# Designing a minibinder against a sigma-70 region 4 protein

The target is an RNA polymerase sigma-70 region 4 domain-containing protein.

Target sequence: MKANKYTVPFIVSLIQNKDKIGESRFYKADLSACDILIDLDTILEKANLTAKQQYILENCWIKGYTQDEVAKKLGITQQMCVKHCNAIKKKIERVLMDMGEIM

Starting binder sequence: MREELEDLRYDLNVAQETLEKVLRRGGISEAEFERLSTRVANLRVQVLRLLMEIKGKPEPSEEEIKRGEELYDRAYDLIKEIFEVYRASQ

Predicted starting complex, target first:
């Protein structure tokens, strides 16, 4: 069994909690936590998000604004903001598939 | 407490693999798979957060102990639910 099981929901939840996880000190005995944060950075880099997608990820998942609030900021419908969030998840899913993490 | 949280990390990974097996054999809808997988993912991150918060301390705080106990209860309830789905799909 792999020490780190990456799924799309796990990556999304990591993004939402990145600040809290990243406040801890780095120690050799906890290499899996450090590997996870490194892998997260790699996954997001490979996802090649557009500037709009990065804005949505930052505001919806990191800052915690609702999709309705972010839609208003962008001048789009809430439904369109949901479609962009799903597009981000699809890009993450594609990266995980290319890495051999999921089918 | 730390060792118990590491055991929980392992058990949550196994639960996710079990869900994936059930999905492959058609024993769970995609909607239910996504719902359960999201719950597993959230618990895995909460376990990771708590492990990082207690790292390097001689003892966890009373608040951290209570969070750990609540996390155990929620996680093993979910793990039990997933294994029930697995058994039903055989």
């Amino acid at each position: 069994m792999k020490a780190n099981k990456y799924t799309v929901p796990f990556i999304v939840s990591l993004i939402q909690n990145k600040d809290k996880i990243g406040e801890s000190r780095f120690y050799k005995a906890d290499l899996s936590a450090c590997d996870i944060l490194i892998d997260l950075d790699t996954i997001l880099e490979k996802a090649n998000l557009t500037a709009k997608q990065q804005y949505i990820l930052e505001n919806c998942w990191i800052k915690g604004y609702t999709q309705d609030e972010v839609a208003k900021k962008l001048g789009i419908t809430q439904q369109m903001c949901v479609k962009h969030c799903n597009a981000i998840k699809k890009k993450i899913e594609r990266v995980l598939m290319d890495m051999g993490e999921i089918m | 407490m730390r060792e118990e949280l590491e055991d929980l990390r392992y058990d949550l990974n196994v639960a996710q693999e079990t869900l994936e097996k059930v999905l492959r054999r058609g024993g769970i809808s995609e909607a239910e798979f996504e719902r359960l997988s999201t719950r597993v993912a959230n618990l895995r991150v909460q376990v990771l957060r708590l492990l990082m918060e207690i790292k390097g301390k001689p003892e966890p705080s009373e608040e951290e102990i209570k969070r750990g106990e609540e996390l155990y209860d929620r996680a093993y309830d979910l793990i039990k639910e997933i294994f029930e789905v697995y058994r039903a799909s055989q």

All structures here are predicted, and every binding outcome is inferred from them rather than measured.

## Round 1: R9→K/M52→A

The pair R9→K/M52→A ranks worse than the starting design, which remains the current lead. Binder M52, on helix 2, originally rests against target S24 and A33, while R9, on helix 1, only grazes target N4, S32 and I36. The variant cannot be placed reliably on the target. Shrinking methionine to alanine plausibly removes useful packing, but its effect cannot be separated from that of R9→K.

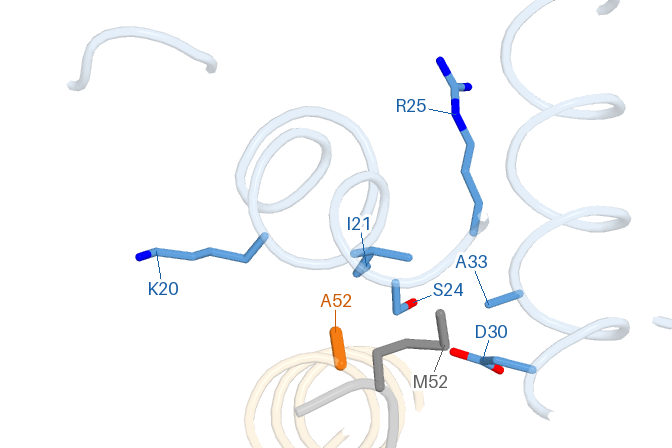
Binder M52→A near target I21, S24, D30 and A33, with the old side chain gray, the new one orange and target residues blue. Throughout, dashed lines are the polar contacts of just the one model drawn; the text goes by what most predictions agree on, which may be fewer bonds.

## Round 2: R44→M/R49→M

With R44→M/R49→M, the design ranks about the same, and the current lead stays. These helix 2 substitutions remove hydrogen bonds from R44 to the target's K5 backbone and from R49 to target N17. The methionines preserve much of the packing, M44 against target F10 and M49 against target N17, K20 and I21, although binder L48 loses target I21. This suggests that the arginines' long nonpolar stems do much of their work.

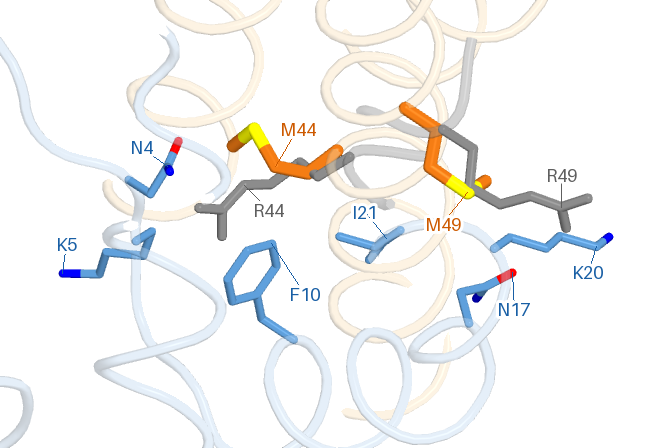
Binder R44→M/R49→M among target K5, F10, N17, K20 and I21.

## Round 3: E20→Y/M52→T

E20→Y/M52→T gives a poorer predicted binder and is dropped. Tyrosine cannot reproduce the salt bridge from E20, on helix 1, to target K5, and threonine has less reach than M52 toward target S24 and A33. Either loss could matter, but the variant's placement is too uncertain to read new contacts.

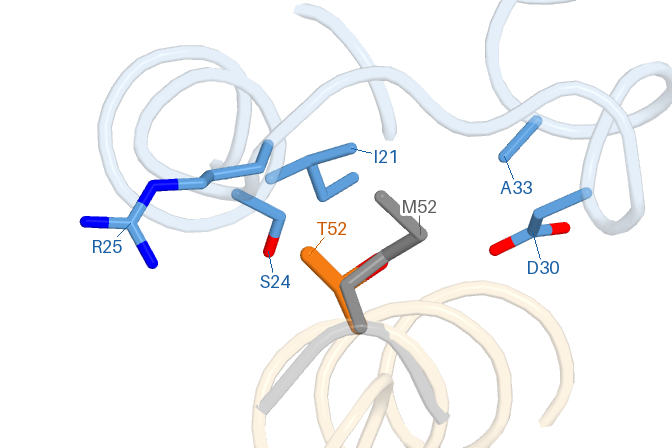
Binder M52→T, overlaid on the earlier design's pose, beside target I21, S24 and A33.

## Round 4: R9→M/E20→F

The helix 1 variant R9→M/E20→F is expected to be a weaker binder, so the starting design still leads. No dependable complex emerges. R9 has only marginal contacts to lose, whereas phenylalanine removes the charge that pairs E20 with target K5. Both aromatic replacements at position 20 accompany a decline, though neither is tested alone.

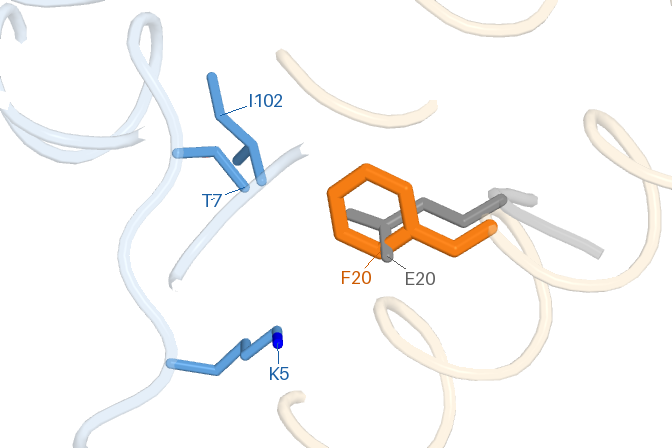
Binder E20→F with target K5, T7 and I102.

## Round 5: V14→I/R49→M

Combining V14→I with R49→M yields a better predicted binder, which becomes the current lead. M49 again gives up the hydrogen bond to target N17 while lying against N17, K20 and I21, and binder L48 again loses target I21. Position 14, on helix 1, has no consistent target contact before or after. Methionine may suit the nonpolar parts of this patch, but the contacts do not establish which substitution helps.

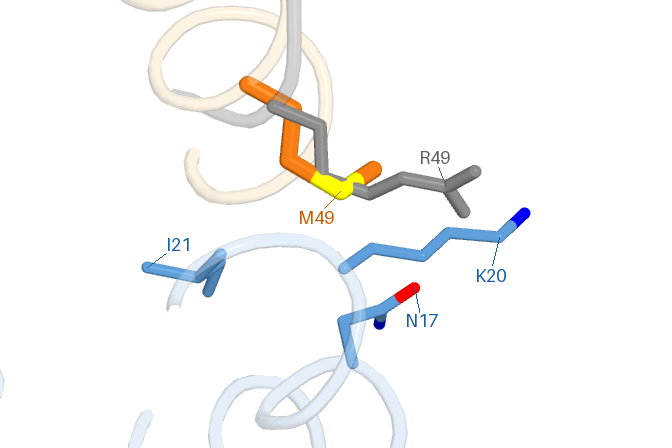
Binder R49→M beside target N17, K20 and I21.

## Round 6: K57→R/E69→N

K57→R/E69→N ranks better, and both substitutions carry forward. Neither loop position 57 nor helix 3 position 69 engages the target steadily in either version. Elsewhere, binder Y10 and E17 pick up packing against target M1, a contact Y10 also makes in the starting design. The benefit may be indirect, perhaps through how the helices settle.

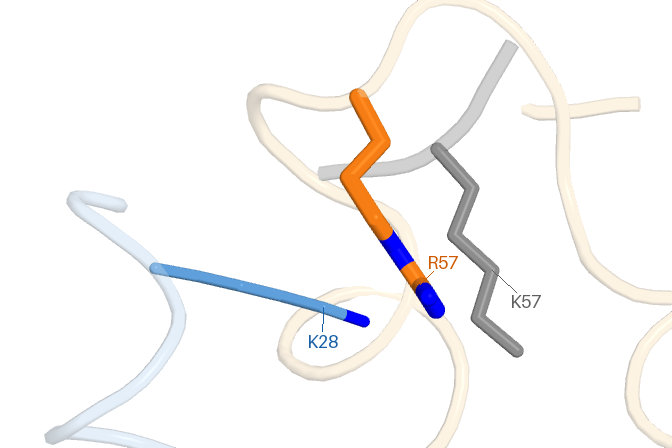
Binder K57→R with target K28.

## Round 7: A41→M/E64→Y

The design carrying A41→M/E64→Y ranks far worse and is discarded. Binder A41, on helix 2, sits against target P9 and F10, whereas E64, on helix 3, has no lasting contact. The variant has no reliable binding pose. A reasonable inference is that methionine crowds a spot where alanine's small methyl group allows close approach, though E64→Y may contribute.

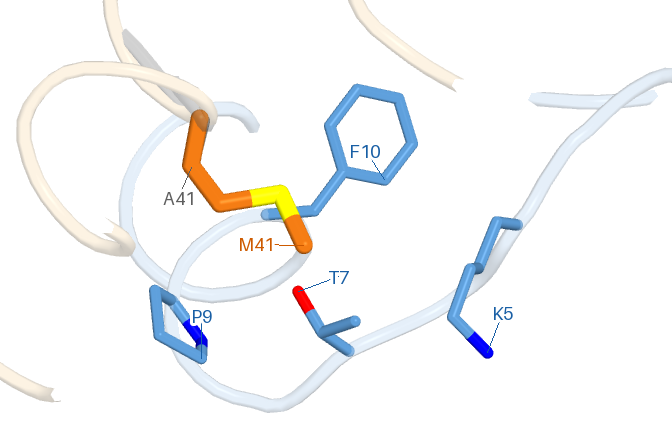
Binder A41→M, overlaid on the earlier design's pose, near target T7, P9 and F10.

## Round 8: K21→E/R44→E

K21→E/R44→E is expected to be a much weaker binder, leaving the current lead in place. E44 still touches target F10 but loses arginine's packing and backbone hydrogen bond with target K5. On helix 1, position 21 makes no steady contact either way, but Y10 and I14 lose target M1, and N13 loses its hydrogen bond to the target's A3 backbone. Since round 2 tolerates losing the K5 bond, a likelier problem is a carboxylate beside the nonpolar F10 ring, or the double charge reversal.

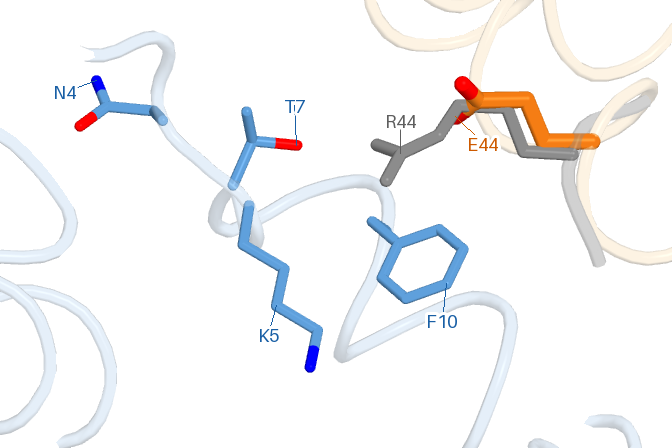
Binder R44→E amid target N4, K5, T7 and F10.

## Round 9: F83→E

On its own, F83→E makes a better predicted binder and enters the current lead. This helix 3 position has no persistent target contact as either phenylalanine or glutamate. The gain belongs to this substitution, but the contacts do not explain it.

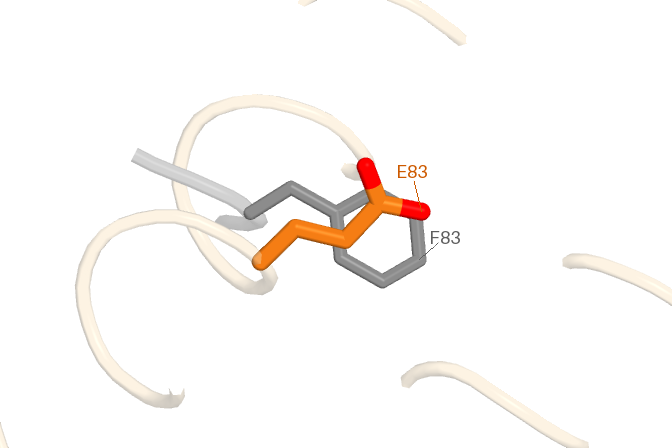
Binder F83→E, with no target residue near enough to draw.

## Round 10: E17→K/R44→K

A far poorer predicted binder results from E17→K/R44→K, and neither substitution is kept. Binder E17, on helix 1, forms a salt bridge with target K5; its lysine replacement touches target N4 instead. K44 retains target F10 but loses target K5. Hydrogen bonds from binder R9 to target S32 and from binder N13 to target A3 also disappear, as does binder I14's contact with target M1. Repulsion between the new K17 and target K5 could unsettle helix 1, so position 44 cannot take the blame alone.

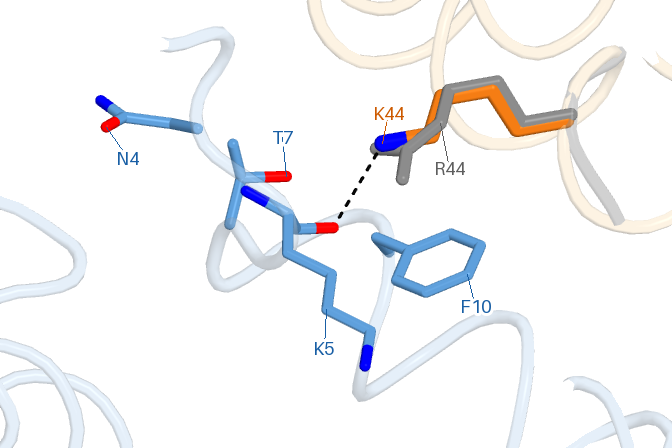
Binder R44→K near target N4, K5, T7 and F10.

## Round 11: Y10→R

Y10→R leaves the ranking essentially unchanged and is not adopted. The helix 1 tyrosine leans on target M1, while arginine finds no regular partner. That packing therefore seems dispensable in this design.

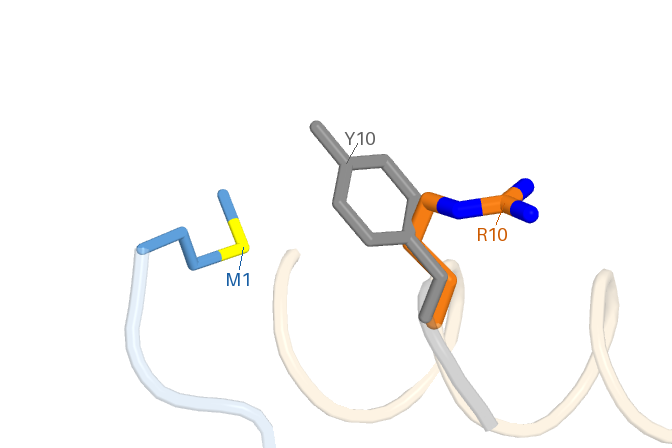
Binder Y10→R with target M1.

## Round 12: Q46→K/E81→R

With Q46→K/E81→R, the design is expected to be a stronger binder and takes over as the current lead. Neither position 46, on helix 2, nor 81, on helix 3, holds a target contact before or after, yet the pose shifts. Binder E34 gains a salt bridge with target K89, while binder S37 and Y72 meet target P9 and F10, respectively. On helix 1, R9, N13 and I14 release target S32, A3 and M1. The added positive charge may favor this arrangement indirectly.

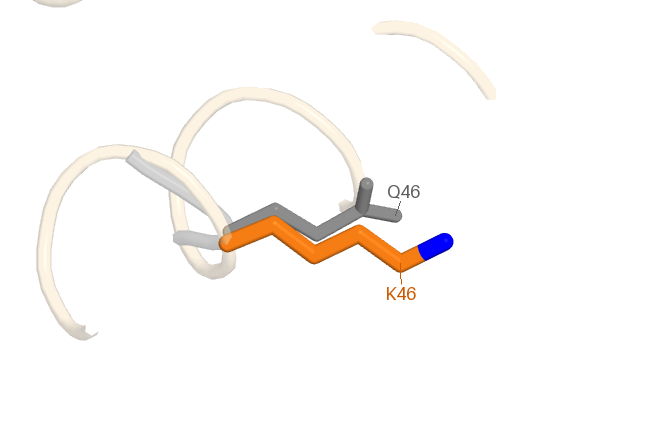
Binder Q46→K, with no target residue within drawing range.

## Round 13: A41→L/L48→I

A41→L/L48→I ranks far worse and is set aside. In the current lead, these helix 2 residues contact target P9 and I36, respectively; the variant cannot be positioned with confidence. As in round 7, enlarging A41 accompanies a large decline, consistent with limited room. Isoleucine's branching near the backbone could also disturb the fit at position 48.

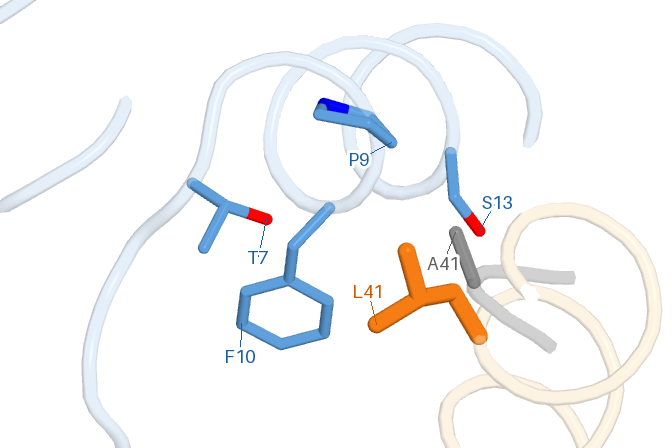
Binder A41→L beside target T7, P9, F10 and S13.

## Round 14: R44→E/K55→Y

The R44→E/K55→Y variant is a poorer predicted binder, so the current lead holds. E44 keeps target F10 but cannot donate a hydrogen bond to the target's K5 backbone. Farther along helix 2, tyrosine forfeits K55's salt bridge to target D30 and finds no stable replacement. New contacts from binder I79 to target P9 and from binder K80 to target T7 apparently do not compensate.

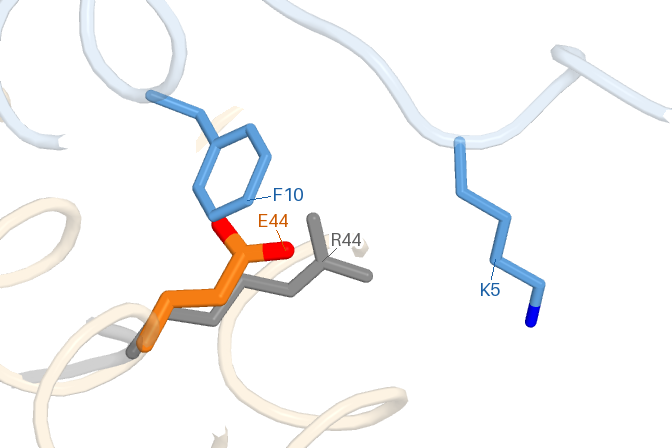
Binder R44→E with target K5 and F10.

## Round 15: R44→M/E83→Y

R44→M/E83→Y ranks better and becomes the current lead. M44 retains packing on target F10 without the bond to target K5. Y83 settles against target T7, where glutamate only brushes T7 and P9. Binder A41, L48 and Y76 gain contacts with target F10, A33 and M103, respectively, while those acquired in round 12 disappear. An uncharged chain beside F10 and a broad ring against T7 may both help, but neither is isolated here.

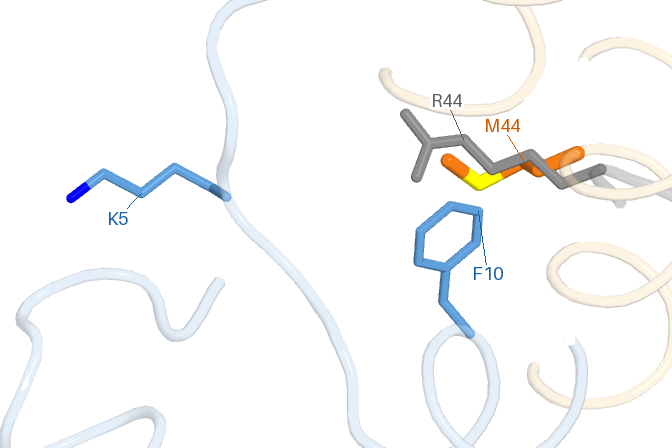
Binder R44→M next to target K5 and F10.

## Round 16: D77→W/K80→G

D77→W/K80→G is expected to be a much weaker binder and is not retained. On helix 3, D77 forms a salt bridge with target K2, and K80 lies against target M103. Neither replacement maintains a contact. Binder Y76 and I79 also lose target M103, and I79 loses target T7. Removing the charge pair and introducing helix-destabilizing glycine could together loosen this whole face.

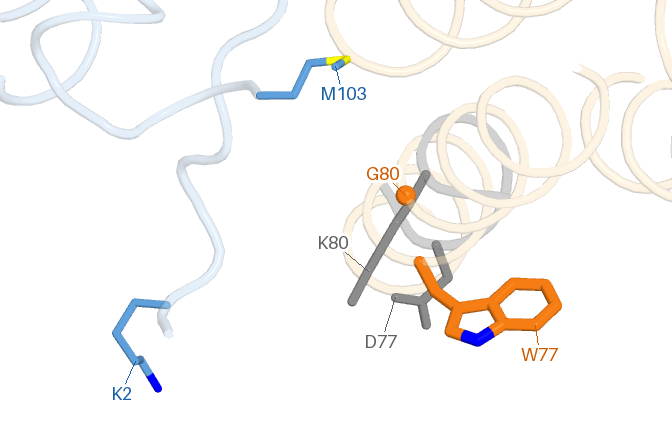
Binder D77→W/K80→G with target K2 and M103.

## What this target wants from a binder

The best design overall comes from round 15 and ranks far better than the start. It carries V14→I/R44→M/Q46→K/R49→M/K57→R/E69→N/E81→R/F83→Y, and its interface is predicted with confidence.

Final binder sequence: MREELEDLRYDLNIAQETLEKVLRRGGISEAEFERLSTRVANLMVKVLMLLMEIKGRPEPSEEEIKRGNELYDRAYDLIKRIYEVYRASQ

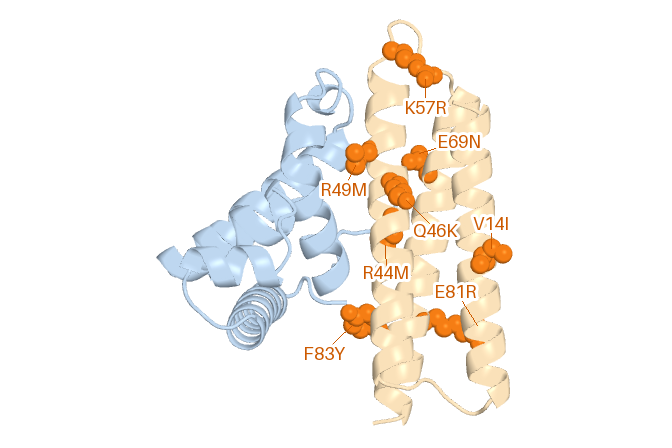
The whole final complex, with the target pale blue, the binder pale orange and side chains that differ from the start as orange spheres.

The predictions favor a largely nonpolar face on helix 2. Small A41 fits against target P9 and F10, V45 meets target F10 and L14, and L48 covers target A33 and I36. Long, flexible side chains suit the neighboring positions: M44 at target F10, M49 at target N17, K20 and I21, and M52 at target I21, Y27 and A33. Polar contacts flank this face, with N42 hydrogen bonding to target S13 and positive K55 pairing with target D30.

Helix 3 supplies the rest of the final interface, in place of helix 1. Its aromatic Y72, Y76 and Y83 lie along the target's N-terminal stretch from M1 to T7. Acidic D73 and D77 engage target K2, while I79 and K80 rest on target M103 and R87 hydrogen bonds to its backbone.

The predictions disfavor designs that enlarge binder A41, shorten M52, put glutamate or lysine at position 44, or put glycine at position 80. They also disfavor replacing the binder's charged partners for target K2, K5 or D30 in poses where those salt bridges form. Each of these cautions comes from paired substitutions, so the contribution of any single position remains an inference.